# Fitting a nanobody to a pentapeptide repeat protein

How does a binder cover a surface that mixes exposed backbone, charged side chains and oily patches? Burying the oily parts generally pays, but each polar group that loses its water needs a new partner. That was the problem posed by a site spanning strand, loop and helix on a pentapeptide repeat-containing protein from Tenacibaculum lutimaris. All structures and binding effects here were inferred by computation, and none was measured.

The target sequence, possibly one domain of the protein: YTFVANFEDFVIFKDCTFEQKAMFKYSDFEKNTDFSGSKFKGDSTFKYAKFNRGISFKNTLFEEPSTFKYANFKRYVSFENSVFNESAIFKYTDFKDGVSFRNVKFEEDLNIKYTKVSGEFDITGMEVAFDIDSKYTKINGKSFNKHLLKK

The starting nanobody: QVQLVESGGGSVQAGGSLRLSCVASGDTSRIKILGWFRQAPGKEREGVAALLLFIDGTYYADSVKGRFTVSLDNAKNTVYLQMNSLKPEDTALYYCAAAARVIVLPGNRFSYAYWGQGTQVTVSA

Here is the predicted structure of the unmutated complex.
Amino acid sequence: YTFVANFEDFVIFKDCTFEQKAMFKYSDFEKNTDFSGSKFKGDSTFKYAKFNRGISFKNTLFEEPSTFKYANFKRYVSFENSVFNESAIFKYTDFKDGVSFRNVKFEEDLNIKYTKVSGEFDITGMEVAFDIDSKYTKINGKSFNKHLLKK
Amino acid sequence: QVQLVESGGGSVQAGGSLRLSCVASGDTSRIKILGWFRQAPGKEREGVAALLLFIDGTYYADSVKGRFTVSLDNAKNTVYLQMNSLKPEDTALYYCAAAARVIVLPGNRFSYAYWGQGTQVTVSA
């Protein structure tokens, strides 16, 4: 099922279970959005989604592949304490006001190729079980390598 | 599982050089980080140098910068630590370590799951 919609008001999916595919492709979220505590049991996509305010994915479980490719986050985003059981794709994702991956577990591949982050980039406690693709990642204008080595 | 075997330790006078080797075997295709650690008697184990393969990066502790060089020979699955201008303070048991998962600790340090038995380096005045 595909949610191609303009959400003009607050979106609250706190502690929800998405039993099937969660398809927010092309969706436009105009107000604050809360997915905290939710479980995505099927594939999930936020490809091309626009988040004009803050969004929380705190304490979220992604059991199947998830993608945020081309998503635009205009305000702060938190994934703190979340678990991605399958591949997680943030390729071409733009975090314009910081992101937290604090204590996030990526149990498969993490793709942050071409990801741009302006502001906070918190990866303390982050775990990646397989590959990280960080080619052309920009963290406040620096490559991922320079960010990790504090150069 | 990954097994690590160090060699190349020994005794040398201050100002001398040694090259440590660490041969990795087993399931080595997924190694993301290769590091060198050392522990002197009565001290806690400390990181010396590392190859951060997942970002093609190299780390050196401040106490060894400019004197030690870490390198990798992929054909031999061997990581080296070239130690030049050795000081008595470098005396320690040197360990090779590897990580197949990237786990980020405070201060952008990393967690290592696989450890060798160590090779002794002794630097006399």

Numbering ran sequentially along each chain, with no antibody scheme. In the starting model, the binder's CDR3 lay along a target strand, CDR2 met the helix, and CDR1 reached a loop. Each candidate was made from the reference, meaning the best design so far, and compared with it.

## 1. I55M/D56Y

The CDR2 pair I55M/D56Y was computed to be strongly unfavorable. The binder's Ile55 had rested against target Phe144, Asn145 and Leu148, its backbone hydrogen-bonded to Asn145, while its neighbor Asp56 only grazed Asn145. The candidate could not be placed reliably on the target, and neither substitution could be blamed separately.

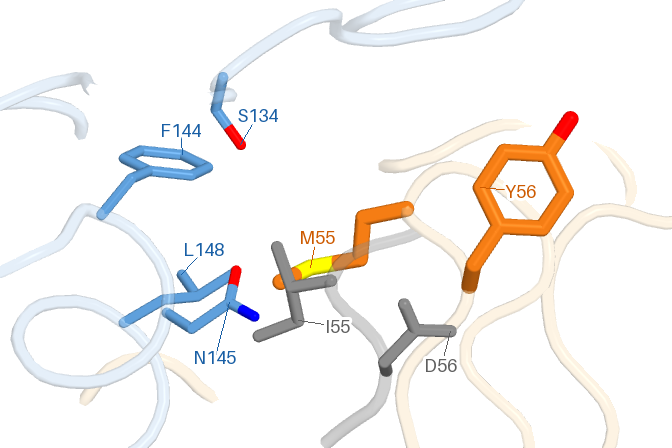
I55M/D56Y near target Phe144, Asn145 and Leu148, with old side chains in gray, new ones in orange and target residues in blue. These views use one predicted model apiece and draw its polar contacts as dashes; a bond that most other predictions lack is treated as absent in the text.

## 2. R101L/V104F

With R101L/V104F in CDR3, the nanobody was expected to be a much weaker binder. Its Arg101 had formed salt bridges with target Glu107 and Glu127. Its Val104 had touched target Ile123 and paired backbone to backbone with Gly125 and Met126. No dependable complex emerged. Lost charge pairing or crowding by the ring could have been responsible, but the two were not separated.

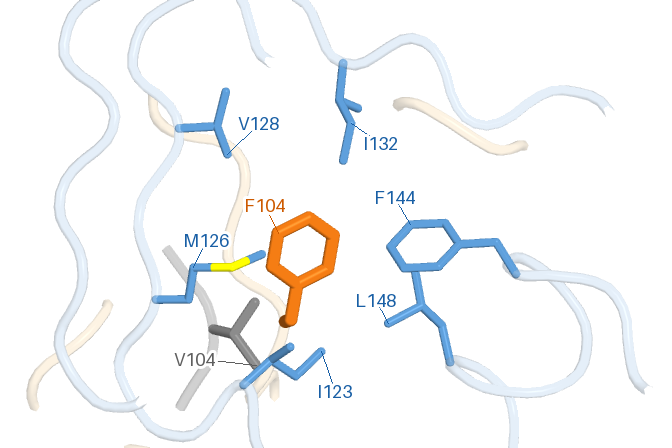
V104F among target Ile123, Met126, Val128, Ile132, Phe144 and Leu148.

## 3. N108E

N108E, also in CDR3, was computed to be highly unfavorable. The binder's Asn108 had lain against target Leu148 and Lys150 and hydrogen-bonded to the Leu148 backbone. You might have thought glutamate would suit the lysine, yet the model found no convincing arrangement. Perhaps a negative charge was too costly beside a leucine and backbone carbonyls.

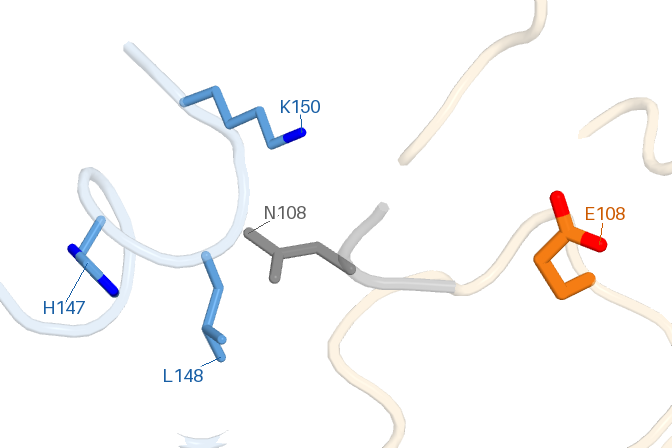
N108E laid onto the reference pose, beside target His147, Leu148 and Lys150.

## 4. A100K

A100K gave a candidate expected to bind far more weakly. In the binder's CDR3, Ala100 had only brushed target Ala129, and the lysine version had no trustworthy placement. So slight a contact did not explain so large a loss.

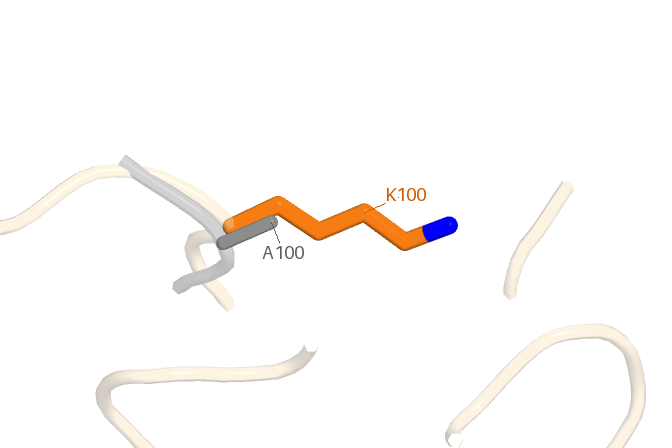
A100K, with no target residue near enough to draw.

## 5. P106L

The computed effect of P106L was sharply unfavorable. The binder's Pro106 had leaned on Thr124 in a target loop, and with leucine the binding geometry became uncertain. Proline restricts the backbone and leucine takes more room, so either loop shape or bulk might have mattered.

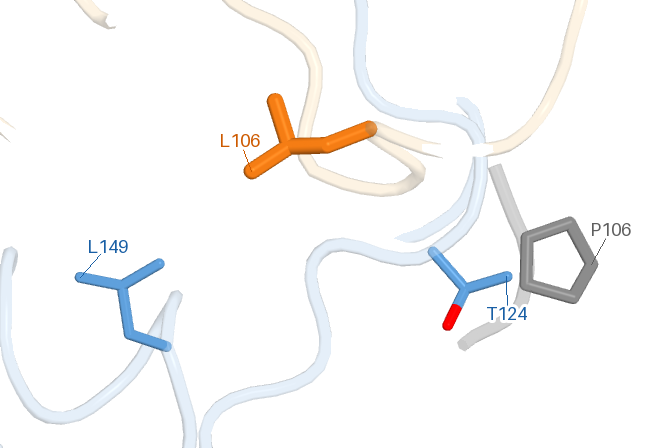
P106L superimposed on the reference pose, near target Thr124 and Leu149.

## 6. K32L

In CDR1, K32L was expected to make a weaker binder. The nanobody's Lys32 had formed a salt bridge with target Asp131. Leucine instead settled against target Phe130, and the binder shifted position. The hydrophobic contact apparently did not repay the polar one, and the starting design remained the reference.

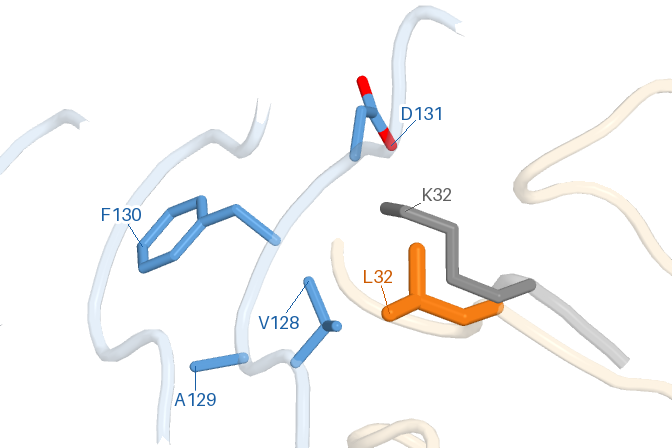
K32L alongside target Ala129, Phe130 and Asp131.

## 7. G57D

G57D, in CDR2, was computed to be favorable. The binder's Gly57 had scarcely reached target Asn145. Aspartate hydrogen-bonded to that residue, touched target Leu149 and formed a salt bridge with Lys151. Elsewhere, binder Leu52 gained contact with Leu149, while binder Ile55 lost target Leu148. A short acidic side chain seemed to reach polar partners that glycine had left unused. This candidate became the reference.

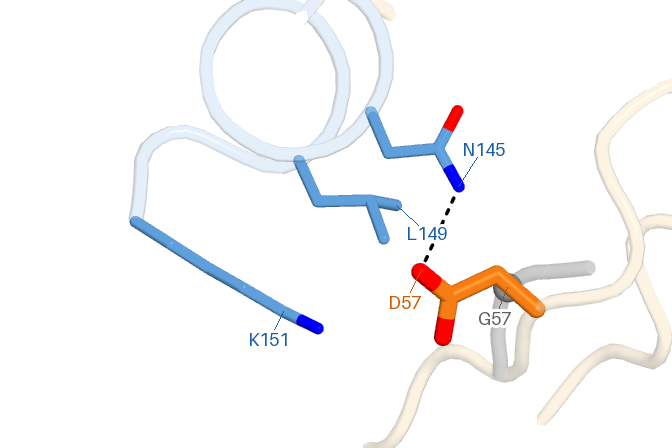
G57D with target Asn145, Leu149 and Lys151.

## 8. I103Q

A much weaker binder was expected from I103Q. The nanobody's Ile103, in CDR3, had rested on Glu127 of the target strand. Glutamine kept that contact and even added a hydrogen bond to it, so the contacts did not explain the result. One possibility was that β-branched isoleucine better supported an extended backbone.

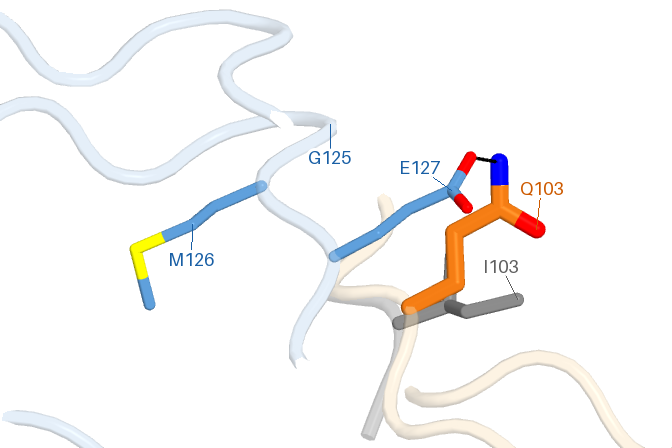
I103Q opposite target Gly125, Met126 and Glu127.

## 9. N108L

N108L was expected to give a stronger binder. In the reference, the nanobody's Asn108 hydrogen-bonded to the backbone of target His147 and Leu148. Leucine gave up those bonds, kept the packing against Leu148 and Lys150, and extended it to target Ile123 and His147. Together with the glutamate result, this suggested a spot that valued nonpolar surface over polar bonding. N108L joined G57D in the reference.

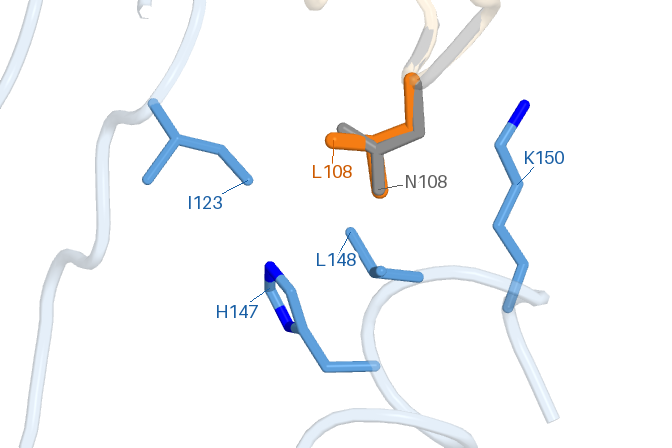
N108L among target Ile123, His147, Leu148 and Lys150.

## 10. I55N

Back in CDR2, I55N was computed to be very unfavorable. The binder's Ile55 had covered Phe144 and Asn145 on the target helix, with a backbone hydrogen bond to Asn145. Asparagine yielded no reliable complex, plausibly because a small polar amide was a poor partner for the phenylalanine ring.

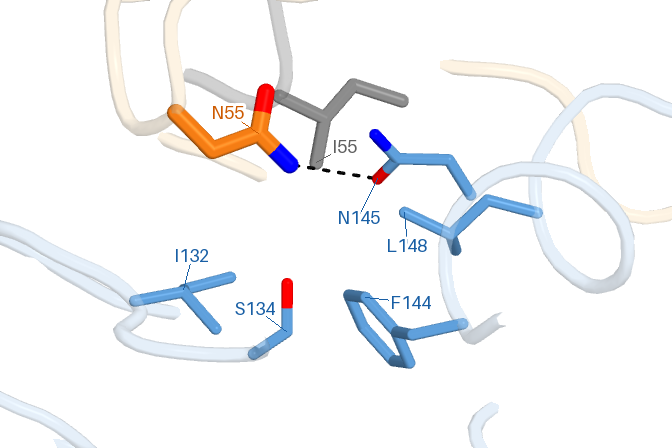
I55N near target Ile132, Phe144, Asn145 and Leu148.

## 11. A100K/V102L

Together, A100K/V102L were computed to be favorable. The binder's Leu102 kept valine's backbone pairing with target Val128 and its contact with Ile132, and added packing against Val128. Binder Lys100, like alanine, only skimmed target Ala129. Meanwhile, binder Lys32 traded its salt bridge with target Asp131 for hydrogen bonds to the Ala129 and Phe130 backbone, and binder Arg101 gained packing against target Glu127.

Fuller hydrophobic packing was a tempting explanation, but V102L was never tested alone, and A100K had fared badly in an earlier background. The credit therefore stayed with the pair, and both entered the reference.

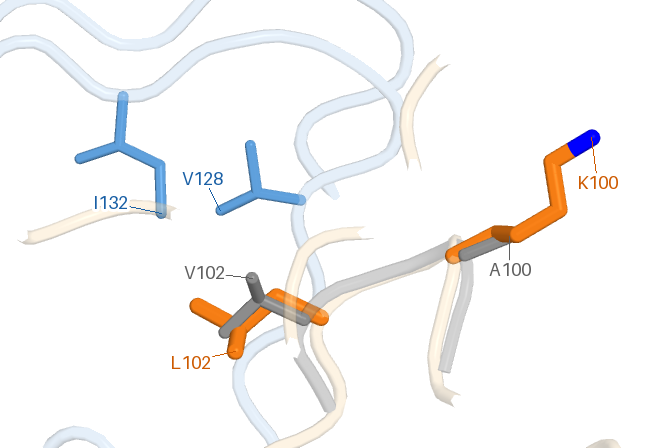
A100K/V102L with target Val128 and Ile132.

## 12. R101E/L102K

The R101E/L102K candidate was expected to be a far weaker binder, and it could not be positioned with confidence. Glutamate replaced the arginine that had paired with target Glu107 and Glu127, while lysine replaced the leucine against target Val128 and Ile132. Charge repulsion and charge burial were both plausible causes, though neither was isolated.

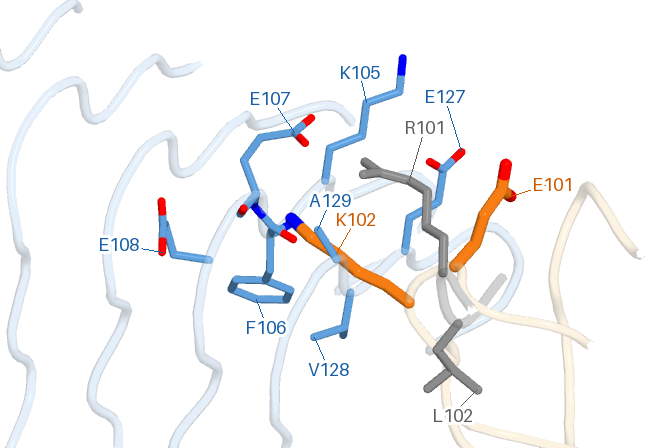
R101E/L102K laid onto the reference pose, near target Glu107, Glu127, Val128 and Ala129.

## 13. L102Y

On its own, L102Y was computed to be strongly unfavorable. The binder's Leu102 had fitted against target Val128 and Ile132, whereas tyrosine left no credible bound arrangement. A space that accepted valine and leucine was probably too tight or too nonpolar for a phenol ring.

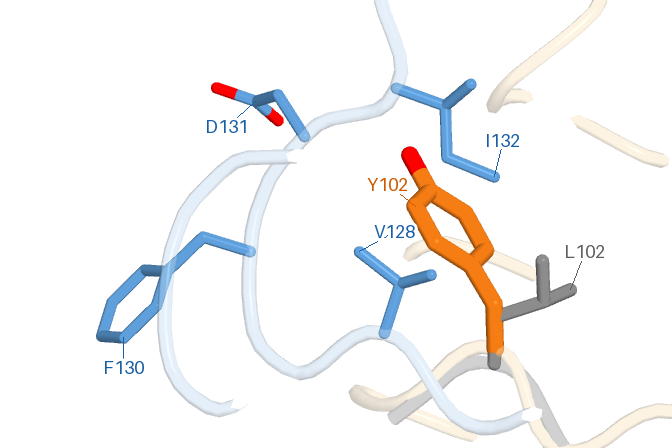
L102Y beside target Val128, Phe130, Asp131 and Ile132.

## 14. T58I

T58I was computed to be roughly neutral. Threonine and isoleucine alike made only glancing contact with target Leu149, which suggested that this CDR2 side chain contributed little to the interface. The reference kept threonine.

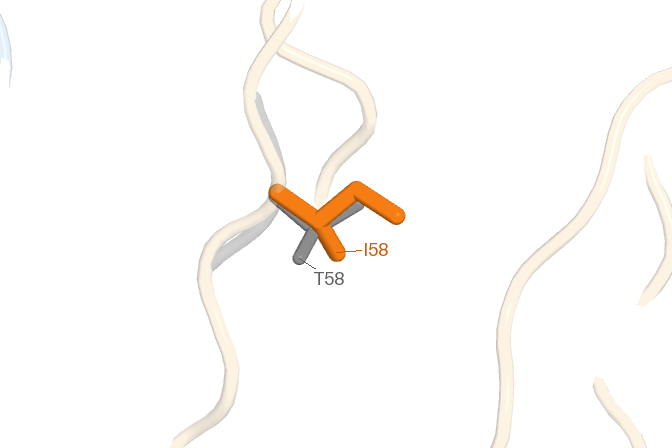
T58I, with no target residue close enough to appear.

## 15. V104Q

For V104Q, the expectation was much weaker binding. Like the binder's Val104, glutamine touched target Ile123 and paired with the Gly125 backbone, but the bond to Met126 disappeared. Farther away, binder Asp57 lost its hydrogen bond to target Asn145, and binder Tyr59 and Leu102 lost target Leu149 and Ile132, respectively. The longer, polar side chain seemed to unsettle the strand pairing and, through it, the wider interface.

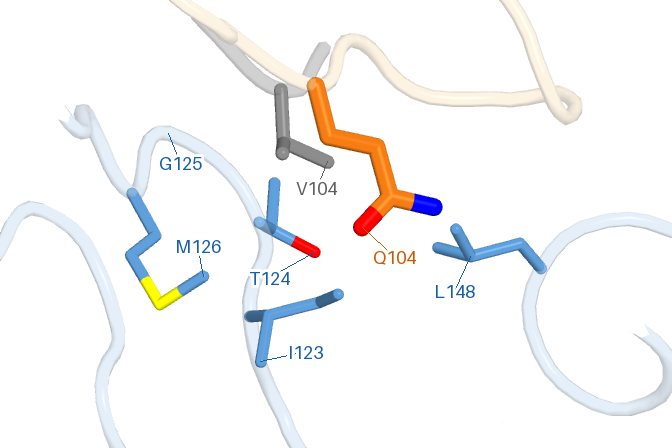
V104Q with target Ile123, Gly125, Met126 and Leu148.

## 16. P106S

P106S left expected binding about the same. The binder's Pro106 had sat against target Thr124, which serine hardly reached. Proline's ring thus appeared dispensable, making bulk the likelier trouble with leucine earlier. The substitution was not carried forward.

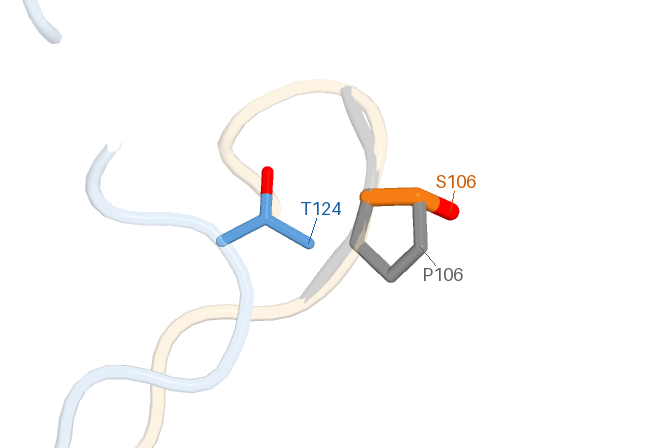
P106S next to target Thr124.

## What the target wanted from a binder

The best design carried G57D/A100K/V102L/N108L. It had a confidently modelled interface and was expected to be a much stronger binder than the starting nanobody.

Its sequence: QVQLVESGGGSVQAGGSLRLSCVASGDTSRIKILGWFRQAPGKEREGVAALLLFIDDTYYADSVKGRFTVSLDNAKNTVYLQMNSLKPEDTALYYCAAAKRLIVLPGLRFSYAYWGQGTQVTVSA

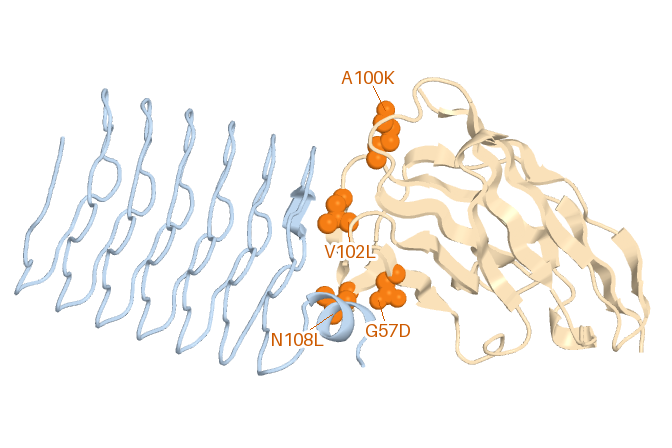
The whole final complex, with the target in pale blue, the binder in pale orange and the side chains changed by G57D/A100K/V102L/N108L as orange spheres.

Along the target strand, the predictions favored backbone pairing through binder positions 102 and 104, with aliphatic side chains of modest size: Leu102 against target Val128 and Ile132, and Val104 against target Ile123. They also favored keeping binder Ile103 between them, and binder Arg101 facing target Glu107 and Glu127.

At the helix, they favored hydrophobic Ile55 and Leu108 on the binder, along with Asp57, which still bonded to target Asn145 in the final model, although its salt bridge was no longer present. In CDR1, they preferred Lys32, able to donate hydrogen bonds to the target loop, over leucine.

The predictions tolerated isoleucine at binder position 58 and serine at 106. They argued against asparagine at 55, tyrosine at 102, glutamine at 103 or 104, leucine at 106 and glutamate at 108. Overall, they favored preserving the backbone pairing, filling the nonpolar spaces without overfilling them, and giving charges at the interface a suitable partner.